The binder covered a surface of strands and loops on a biotin/lipoyl-binding carrier protein from Actinomycetes, where a methionine-rich hydrophobic patch was bordered by acidic side chains.

Target sequence: MAARERVSHRYAAKRNPTSKETGMSDEIRAEMVANVWKITTEVGAEVSEGDTLVILESMKMEIPVVAESEGTVSRIAVNEGDVVQEGDLIAVIG

Starting minibinder, 87 residues: SRRKALNVMEELVEKMLRRLLADPDARKNEELLHRLRKILRMAREIKGIRDKEDARRKFKEAKRELREFFRLMQAFYEEMERKRRRQ

In silico complex, binder last:
């Protein structure tokens, strides 16, 4: 409880101790049907815009999924080998 | 950085374009080629935008165009596979 600078129990989320001032996180979602080929990050990693988080495979192409903001990876919602659909959560930053 | 994200998009789009042009069936699909060339131009143009808000807005637009392209390419690829199996 004491490790966070913000009240993590303030809202419905199980609280990560991250410090985003807005209280908002960046949800990275799949933009098409694909297989999760490789996860290239981990929970706790510091990332910036453009850093690859996951590589998807679709139509025999490798399609990188990148961070769209700076922050800490708080969640990875997929496993290697999973099939994702458009809109499925892949990762959360912040 | 946004520039790093744009480089990733540009490289992906260039690879997809080369692949489509090398495929005798796919290179006839003017809609797919047009969309890829448009996205490639958008990515290159965004790198030159100095206004942060304009660049952000255009980047979101480019991502939206890429998402639509993925839908079209997936549909095309599925149709090609179906035709090849009709024998």
């Amino acid at each position: 409880m004491a490790a966070r600078e913000r009240v993590s129990h303030r809202y419905a989320a199980k609280r990560n101790p991250t410090s985003k001032e807005t209280g908002m996180s960046d949800e990275i979602r799949a933009e098409m049907v694909a297989n999760v080929w490789k996860i290239t990050t981990e929970v706790g990693a510091e990332v910036s815009e453009g850093d690859t988080l996951v590589i998807l495979e679709s139509m025999k192409m490798e399609i990188p999924v990148v961070a769209e903001s700076e922050g800490t990876v708080s969640r990875i919602a997929v496993n290697e080998g999973d099939v994702v659909q458009e809109g499925d959560l892949i990762a959360v930053i912040g | 950085s946004r520039r790093k994200a744009l480089n990733v998009m540009e490289e992906l789009v260039e690879k997809m374009l080369r692949r489509l042009l090398a495929d005798p069936d796919a290179r006839k699909n003017e809609e797919l080629l047009h969309r890829l060339r448009k996205i490639l131009r958008m990515a290159r143009e965004i790198k030159g935008i100095r206004d942060k808000e304009d660049a952000r807005r255009k980047f979101k637009e480019a991502k939206r165009e890429l998402r639509e392209f993925f839908r079209l390419m997936q549909a095309f690829y599925e149709e090609m596979e179906r035709k090849r199996r009709r024998q």

All structures and outcomes described here were computed, and none was tested experimentally.

In the starting model, the binder's N-terminus met the target's E49–D51 loop, and helix 1 continued across the target strand carrying V66, P64, I63 and M61. Helix 3 laid F70, M73, Q74 and Y77 over the target's methionines, M32, M59 and M61, while its K63, R67 and R71 formed salt bridges with target E68, E31 and E86. Each round was made from, and compared with, the best design so far, called the template.

Round 1 made K4A in helix 1. Carrying it, the binder was predicted to attach less firmly. The lysine had rested against target G50 and formed a salt bridge with D51, whereas the short, uncharged alanine only grazed the loop. The binder shifted, bringing its A5 against target E49 but losing the S1 backbone hydrogen bond to that residue and the contact of L12 with target P64. A long, positive side chain seemed to suit position 4.

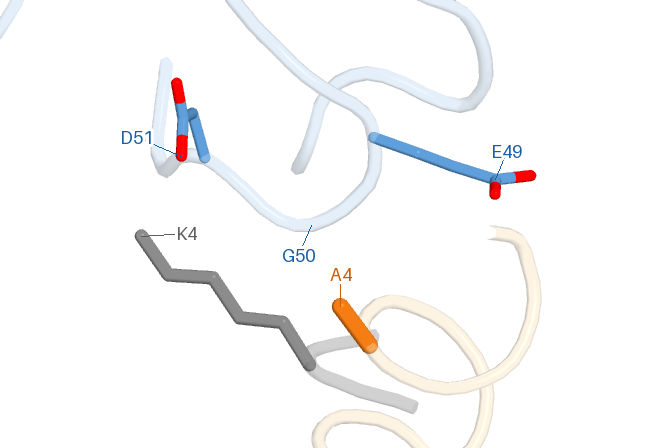
K4A beside target E49, G50 and D51, with the old side chain in gray, the new one in orange and target residues in blue. Each close-up shows one of several predicted models, with close polar atoms joined by dashes; the text follows the consensus of the predictions, so the two can differ.

In round 2, S1Y at the N-terminus weakened predicted binding. The backbone of S1 had been hydrogen-bonded to that of target E49, and tyrosine found no lasting contact. In the altered pose, binder R2 lost both its hydrogen bond and its salt bridge to E49, and a new backbone bond from binder A5 apparently did not compensate.

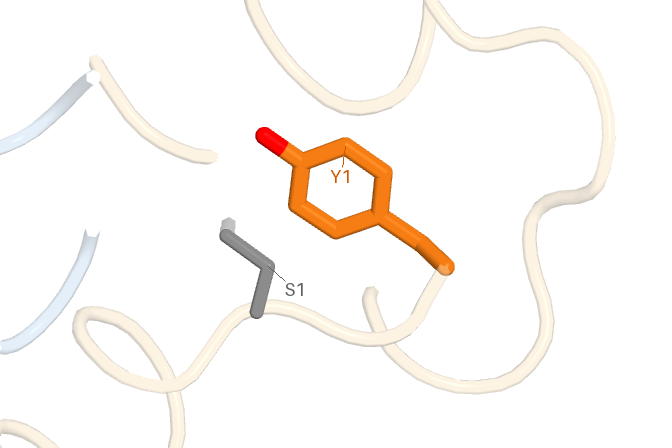
S1Y, with the old binder laid onto the new pose and no target residue near enough to draw.

Round 3 tried M73W in helix 3, and the bottom line was poorer predicted binding. Tryptophan lay against target M59 and M61 just as methionine had, so the extra bulk reached no new partner. A flexible side chain may fit this patch better than a rigid ring, although the only contact lost was a distant hydrogen bond from binder R2 to target E49.

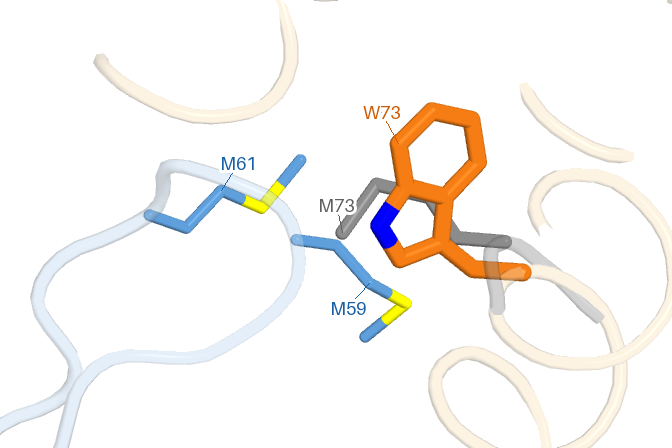
M73W with target M59 and M61.

The binder with F59Y, in round 4, was expected to bind more avidly than the template. Phenylalanine at this helix 3 position had only brushed target E49, and tyrosine brushed target E68 instead. A hydroxyl is a reasonable addition beside a carboxylate, but such slight contacts did not establish the cause. F59Y was carried forward.

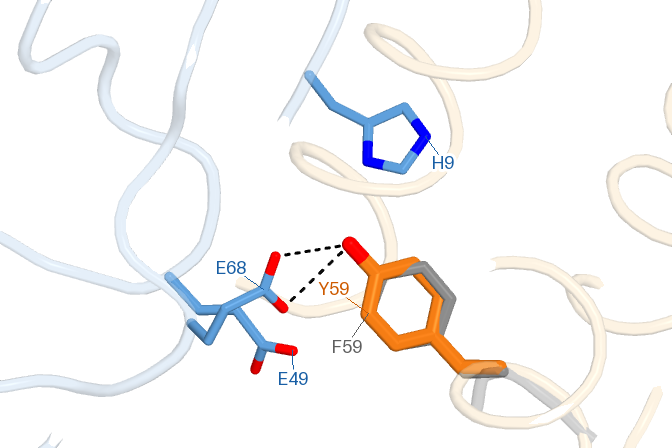
F59Y with target H9, E49 and E68, the old binder laid onto the new pose.

Round 5 put V13Q in helix 1, giving what was likely, by prediction, a poorer binder than the template. Neither residue made a stable contact with the target, though binder R2 lost its hydrogen bond to target E49. The interface offered no direct explanation.

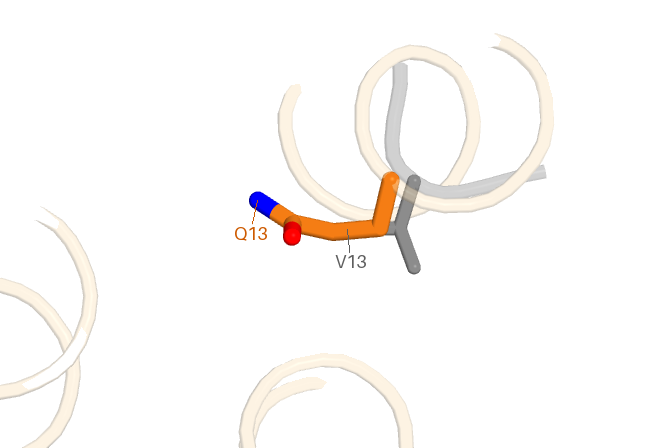
V13Q, with no target residue close enough to be shown.

Round 6 combined K4N/V8Y/M9T/L66S. Carrying these, the binder was predicted to attach far less firmly, and it could not be placed reliably on the target. Asparagine removed the charge that had paired with target D51, and tyrosine put a large ring where valine had fitted against target P64 and V66. Binder M9 and L66 had not engaged the target, so their small polar replacements may have disturbed the binder's own packing. No single substitution could be blamed.

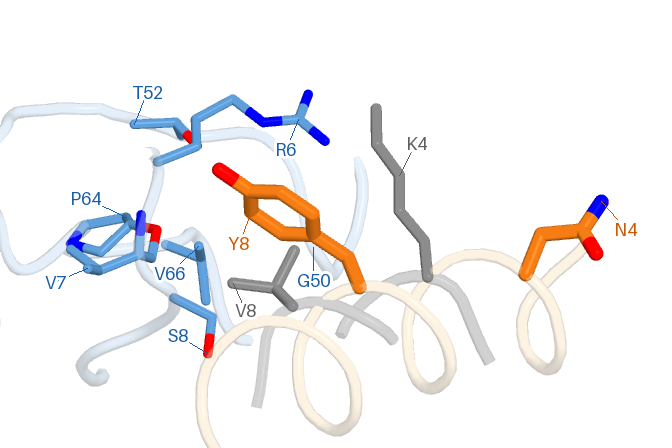
V8Y and K4N, with the variant laid onto the earlier pose, among target residues including G50, T52, P64 and V66.

In round 7, R2V left predicted binding essentially unchanged. Arginine, at the start of helix 1, had held target E49 through packing, a salt bridge and a backbone hydrogen bond, while valine scarcely reached it. The binder moved and lost its S1 bond too, but its K4 and A5 took up contacts with E49, which may have offset the losses. The template kept R2.

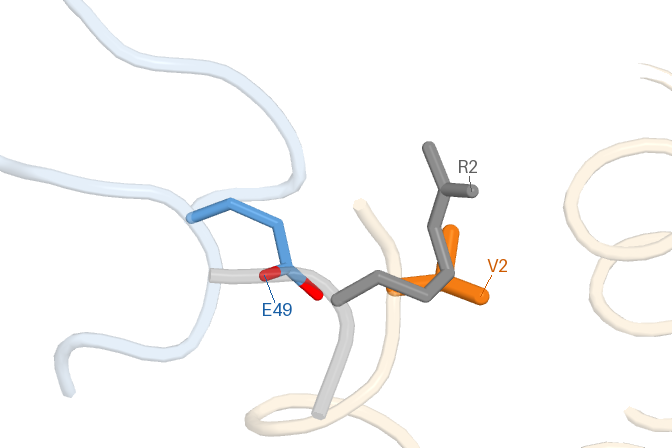
R2V beside target E49.

Round 8 introduced K4R/A5L/K15Q/Y77F, and the net result was improved predicted binding. R4 preserved the contact with target G50 and the salt bridge to D51. L5 settled against target E49, G50 and E68, where alanine had hardly reached the surface. Farther along helix 1, Q15 replaced a lysine that had no steady partner, lying against target M61 and hydrogen-bonding to the backbone of E62. In helix 3, F77 covered target M59 as tyrosine had.

The pose also shifted. Binder F70 reached target M59 and binder Q74 bonded to target S58, while binder V8 left target P64. Binder R19 lost its bond to the backbone of target K60 and sat near that residue's like charge. The new contacts of L5 and Q15 were plausible sources of the gain, but this round could not separate the four substitutions. All were carried forward.

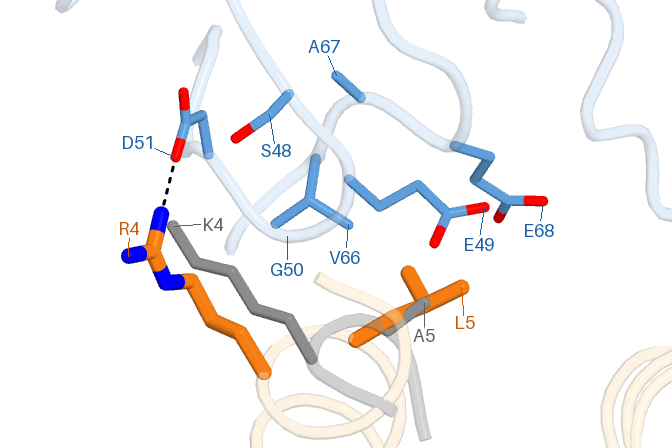
K4R and A5L with target S48 to D51 and V66 to E68.

The binder with S1Y/Q15R/R19Y/F70Y, in round 9, was expected to bind less avidly than the template. Y1 again gave up the backbone bond to target E49. R15 kept the hydrogen bond to target E62 but no longer lay against M61, Y19 lost the contact with target K60, and Y70 traded target M59 for E31. Binder R2 and V8 also lost their holds on target E49 and V66. Thinner hydrophobic coverage and a loosened N-terminus could both have contributed.

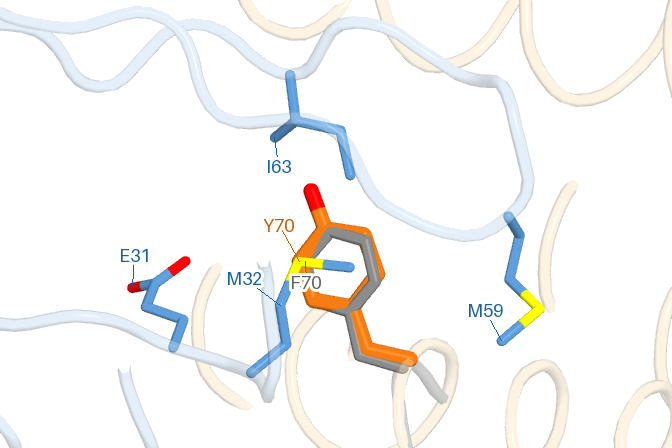
F70Y with target E31, M32, M59 and I63.

Round 10 placed S1R/R19W/K60L/R67K in the binder, which was modelled as a far poorer binder than the template. R1 made no lasting contact, and the neighbouring R2, R4 and L5 each lost a contact with target E49 or G50. W19 stayed on target M61 but lacked arginine's hydrogen bond to the M59 backbone. K67 lost the salt bridge to target E31 despite keeping the charge, perhaps for want of reach. Binder position 60 remained off the interface. Any benefit from removing the like charge near target K60 was evidently outweighed.

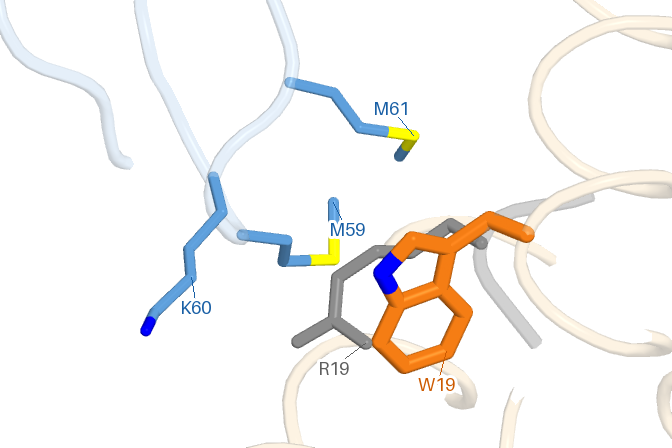
R19W with target M59, K60 and M61.

Round 11 made R4K/Y59F/K60R/Q74E, with which the binder was predicted to attach less firmly. K4 made the same contacts as arginine, and binder position 60 still made none. In this template Y59 was hydrogen-bonded to target E68, a bond that phenylalanine could not supply. Q74 had lain against target M32 and M59 while bonding to S58 and the V33 backbone, whereas E74 merely rested on V33. Glutamate lacks the amide's hydrogen-bond donor and brings negative charge to an acidic target, so positions 74 and 59 were the likelier causes.

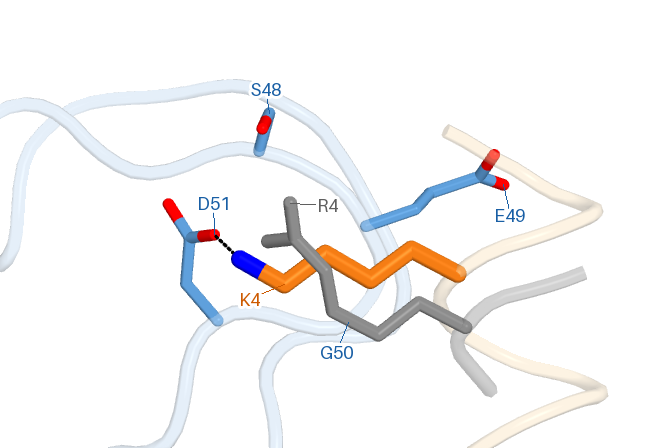
R4K with target S48, E49, G50 and D51.

In round 12, D54E left computed binding about where it was. This helix 3 position had no steady contact with the target before or after, and the substitution kept the charge, consistent with a neutral result. D54 stayed in the template.

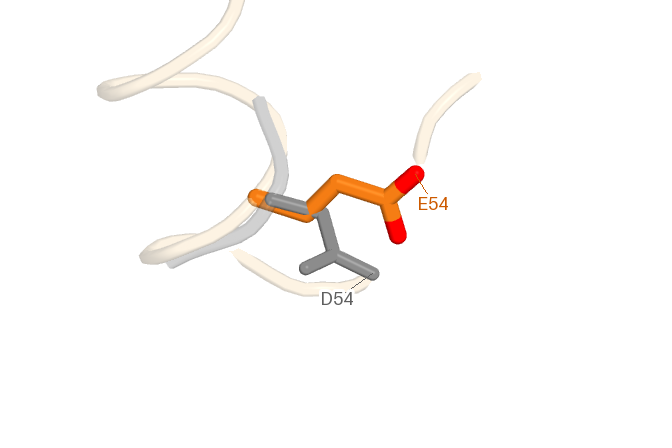
D54E, with no target residue within drawing range.

Round 13 tested Y59L alone, and the verdict was poorer predicted binding. Tyrosine had both leaned on target E68 and hydrogen-bonded to it, and the shorter leucine did neither. Along the same helix, Q74 lost target M32 and F77 lost target M59, although F70 gained target I63. Together with round 4, this suggested that the position benefited from a ring able to bring a hydroxyl to the glutamate.

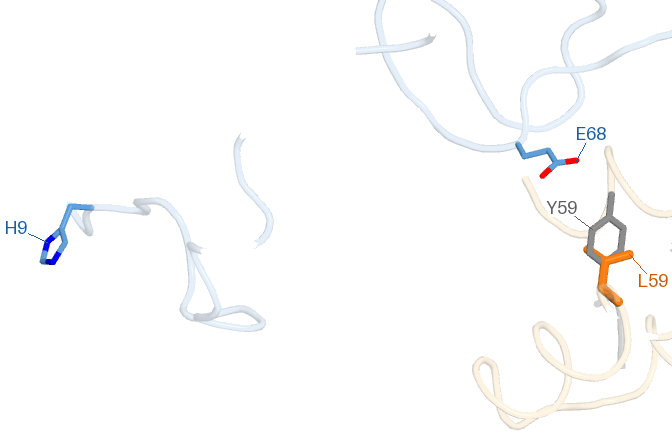
Y59L with target H9 and E68.

The binder with R67G, in round 14, was expected to bind less avidly than the template. Glycine removed the side chain that had lain along target E31 and formed a salt bridge with it, and the pose shifted, bringing binder F70 onto target I63. Loss of the ion pair was the simplest reading and agreed with round 10, though glycine may also have destabilized helix 3.

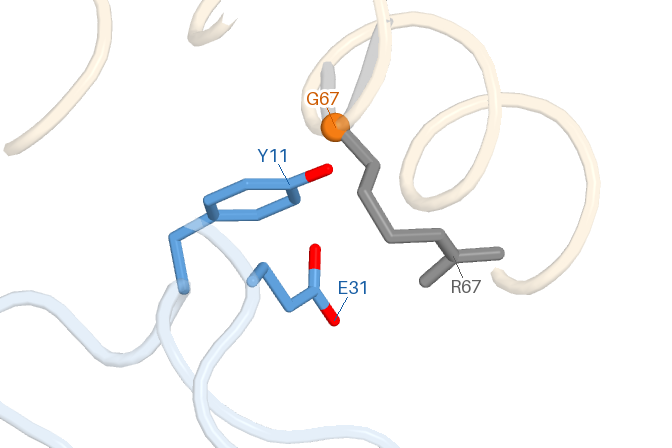
R67G with target Y11 and E31, the old binder laid onto the new pose.

Round 15 put L5F in helix 1, and the prediction was a far poorer binder than the template. Phenylalanine still met target E49 and E68 but no longer G50. Binder R4 also came off G50, and binder S1 and R2 both lost their backbone hydrogen bonds to E49. The ring was probably too large for the space that leucine filled, levering the N-terminus away from the loop.

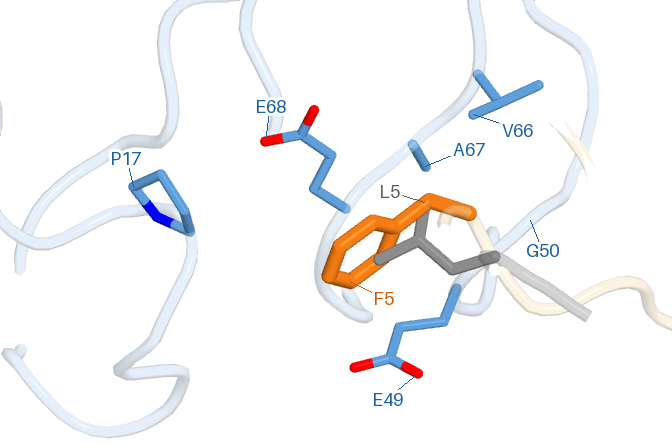
L5F among target residues including E49, G50, V66 and E68.

Round 16 repeated R2V on the newer template. Carrying it, the binder was predicted to attach about as firmly. The bonds from binder positions 1 and 2 to target E49 disappeared, as did the contact of L5 with target G50. In exchange, binder R4 bonded to the E49 backbone and binder R56 formed a salt bridge with its side chain. As in round 7, other residues seemed able to take over the hold on E49. The substitution was not adopted.

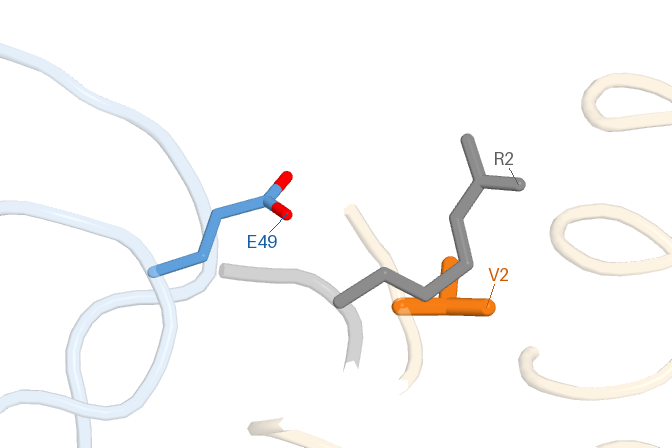
R2V next to target E49.

The best design was the one from round 8, carrying K4R/A5L/K15Q/F59Y/Y77F. It was predicted to bind far better than the start, with a confidently modelled interface.

Final sequence: SRRRLLNVMEELVEQMLRRLLADPDARKNEELLHRLRKILRMAREIKGIRDKEDARRKYKEAKRELREFFRLMQAFFEEMERKRRRQ

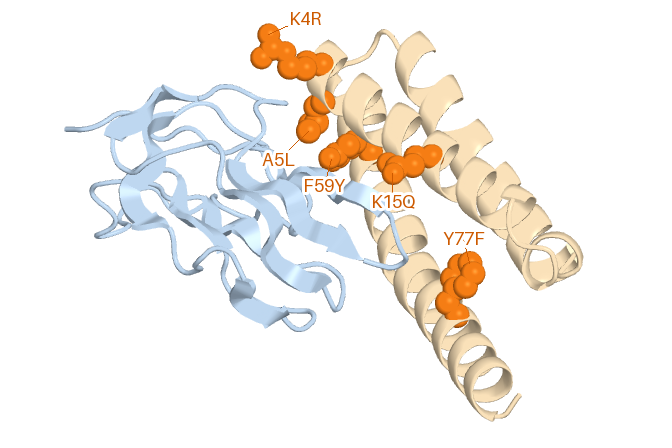
The whole final complex, with the target in pale blue, the binder in pale orange and the side chains that differ from the start as orange spheres.

The predictions favored a binder that covered the target's hydrophobic patch and held the acidic residues around it. At the target's E49–D51 loop, that meant lysine or arginine at binder position 4 and leucine at 5, with serine retained at 1. Along the target strand, the best design used hydrophobic V8, L12 and M16, followed by Q15 and R19 bonding to the target backbone. On helix 3, the predictions favored tyrosine at 59 for target E68 and arginine at 67 for target E31, alongside salt bridges from binder K63 and R71, which were never varied. Binder F70, M73 and F77 covered the methionines, with the neutral amide of Q74 adding hydrogen bonds. The evidence for positions 8, 15, 19, 70, 74 and 77 came only from combined substitutions.

The predictions argued against aromatic bulk at binder positions 1, 5 and 73, against losing the salt bridges at 4 and 67, and against leucine at 59. Glutamine at 13 was also unfavorable, for unclear reasons. Valine at 2 and glutamate at 54 were tolerated but brought no predicted gain.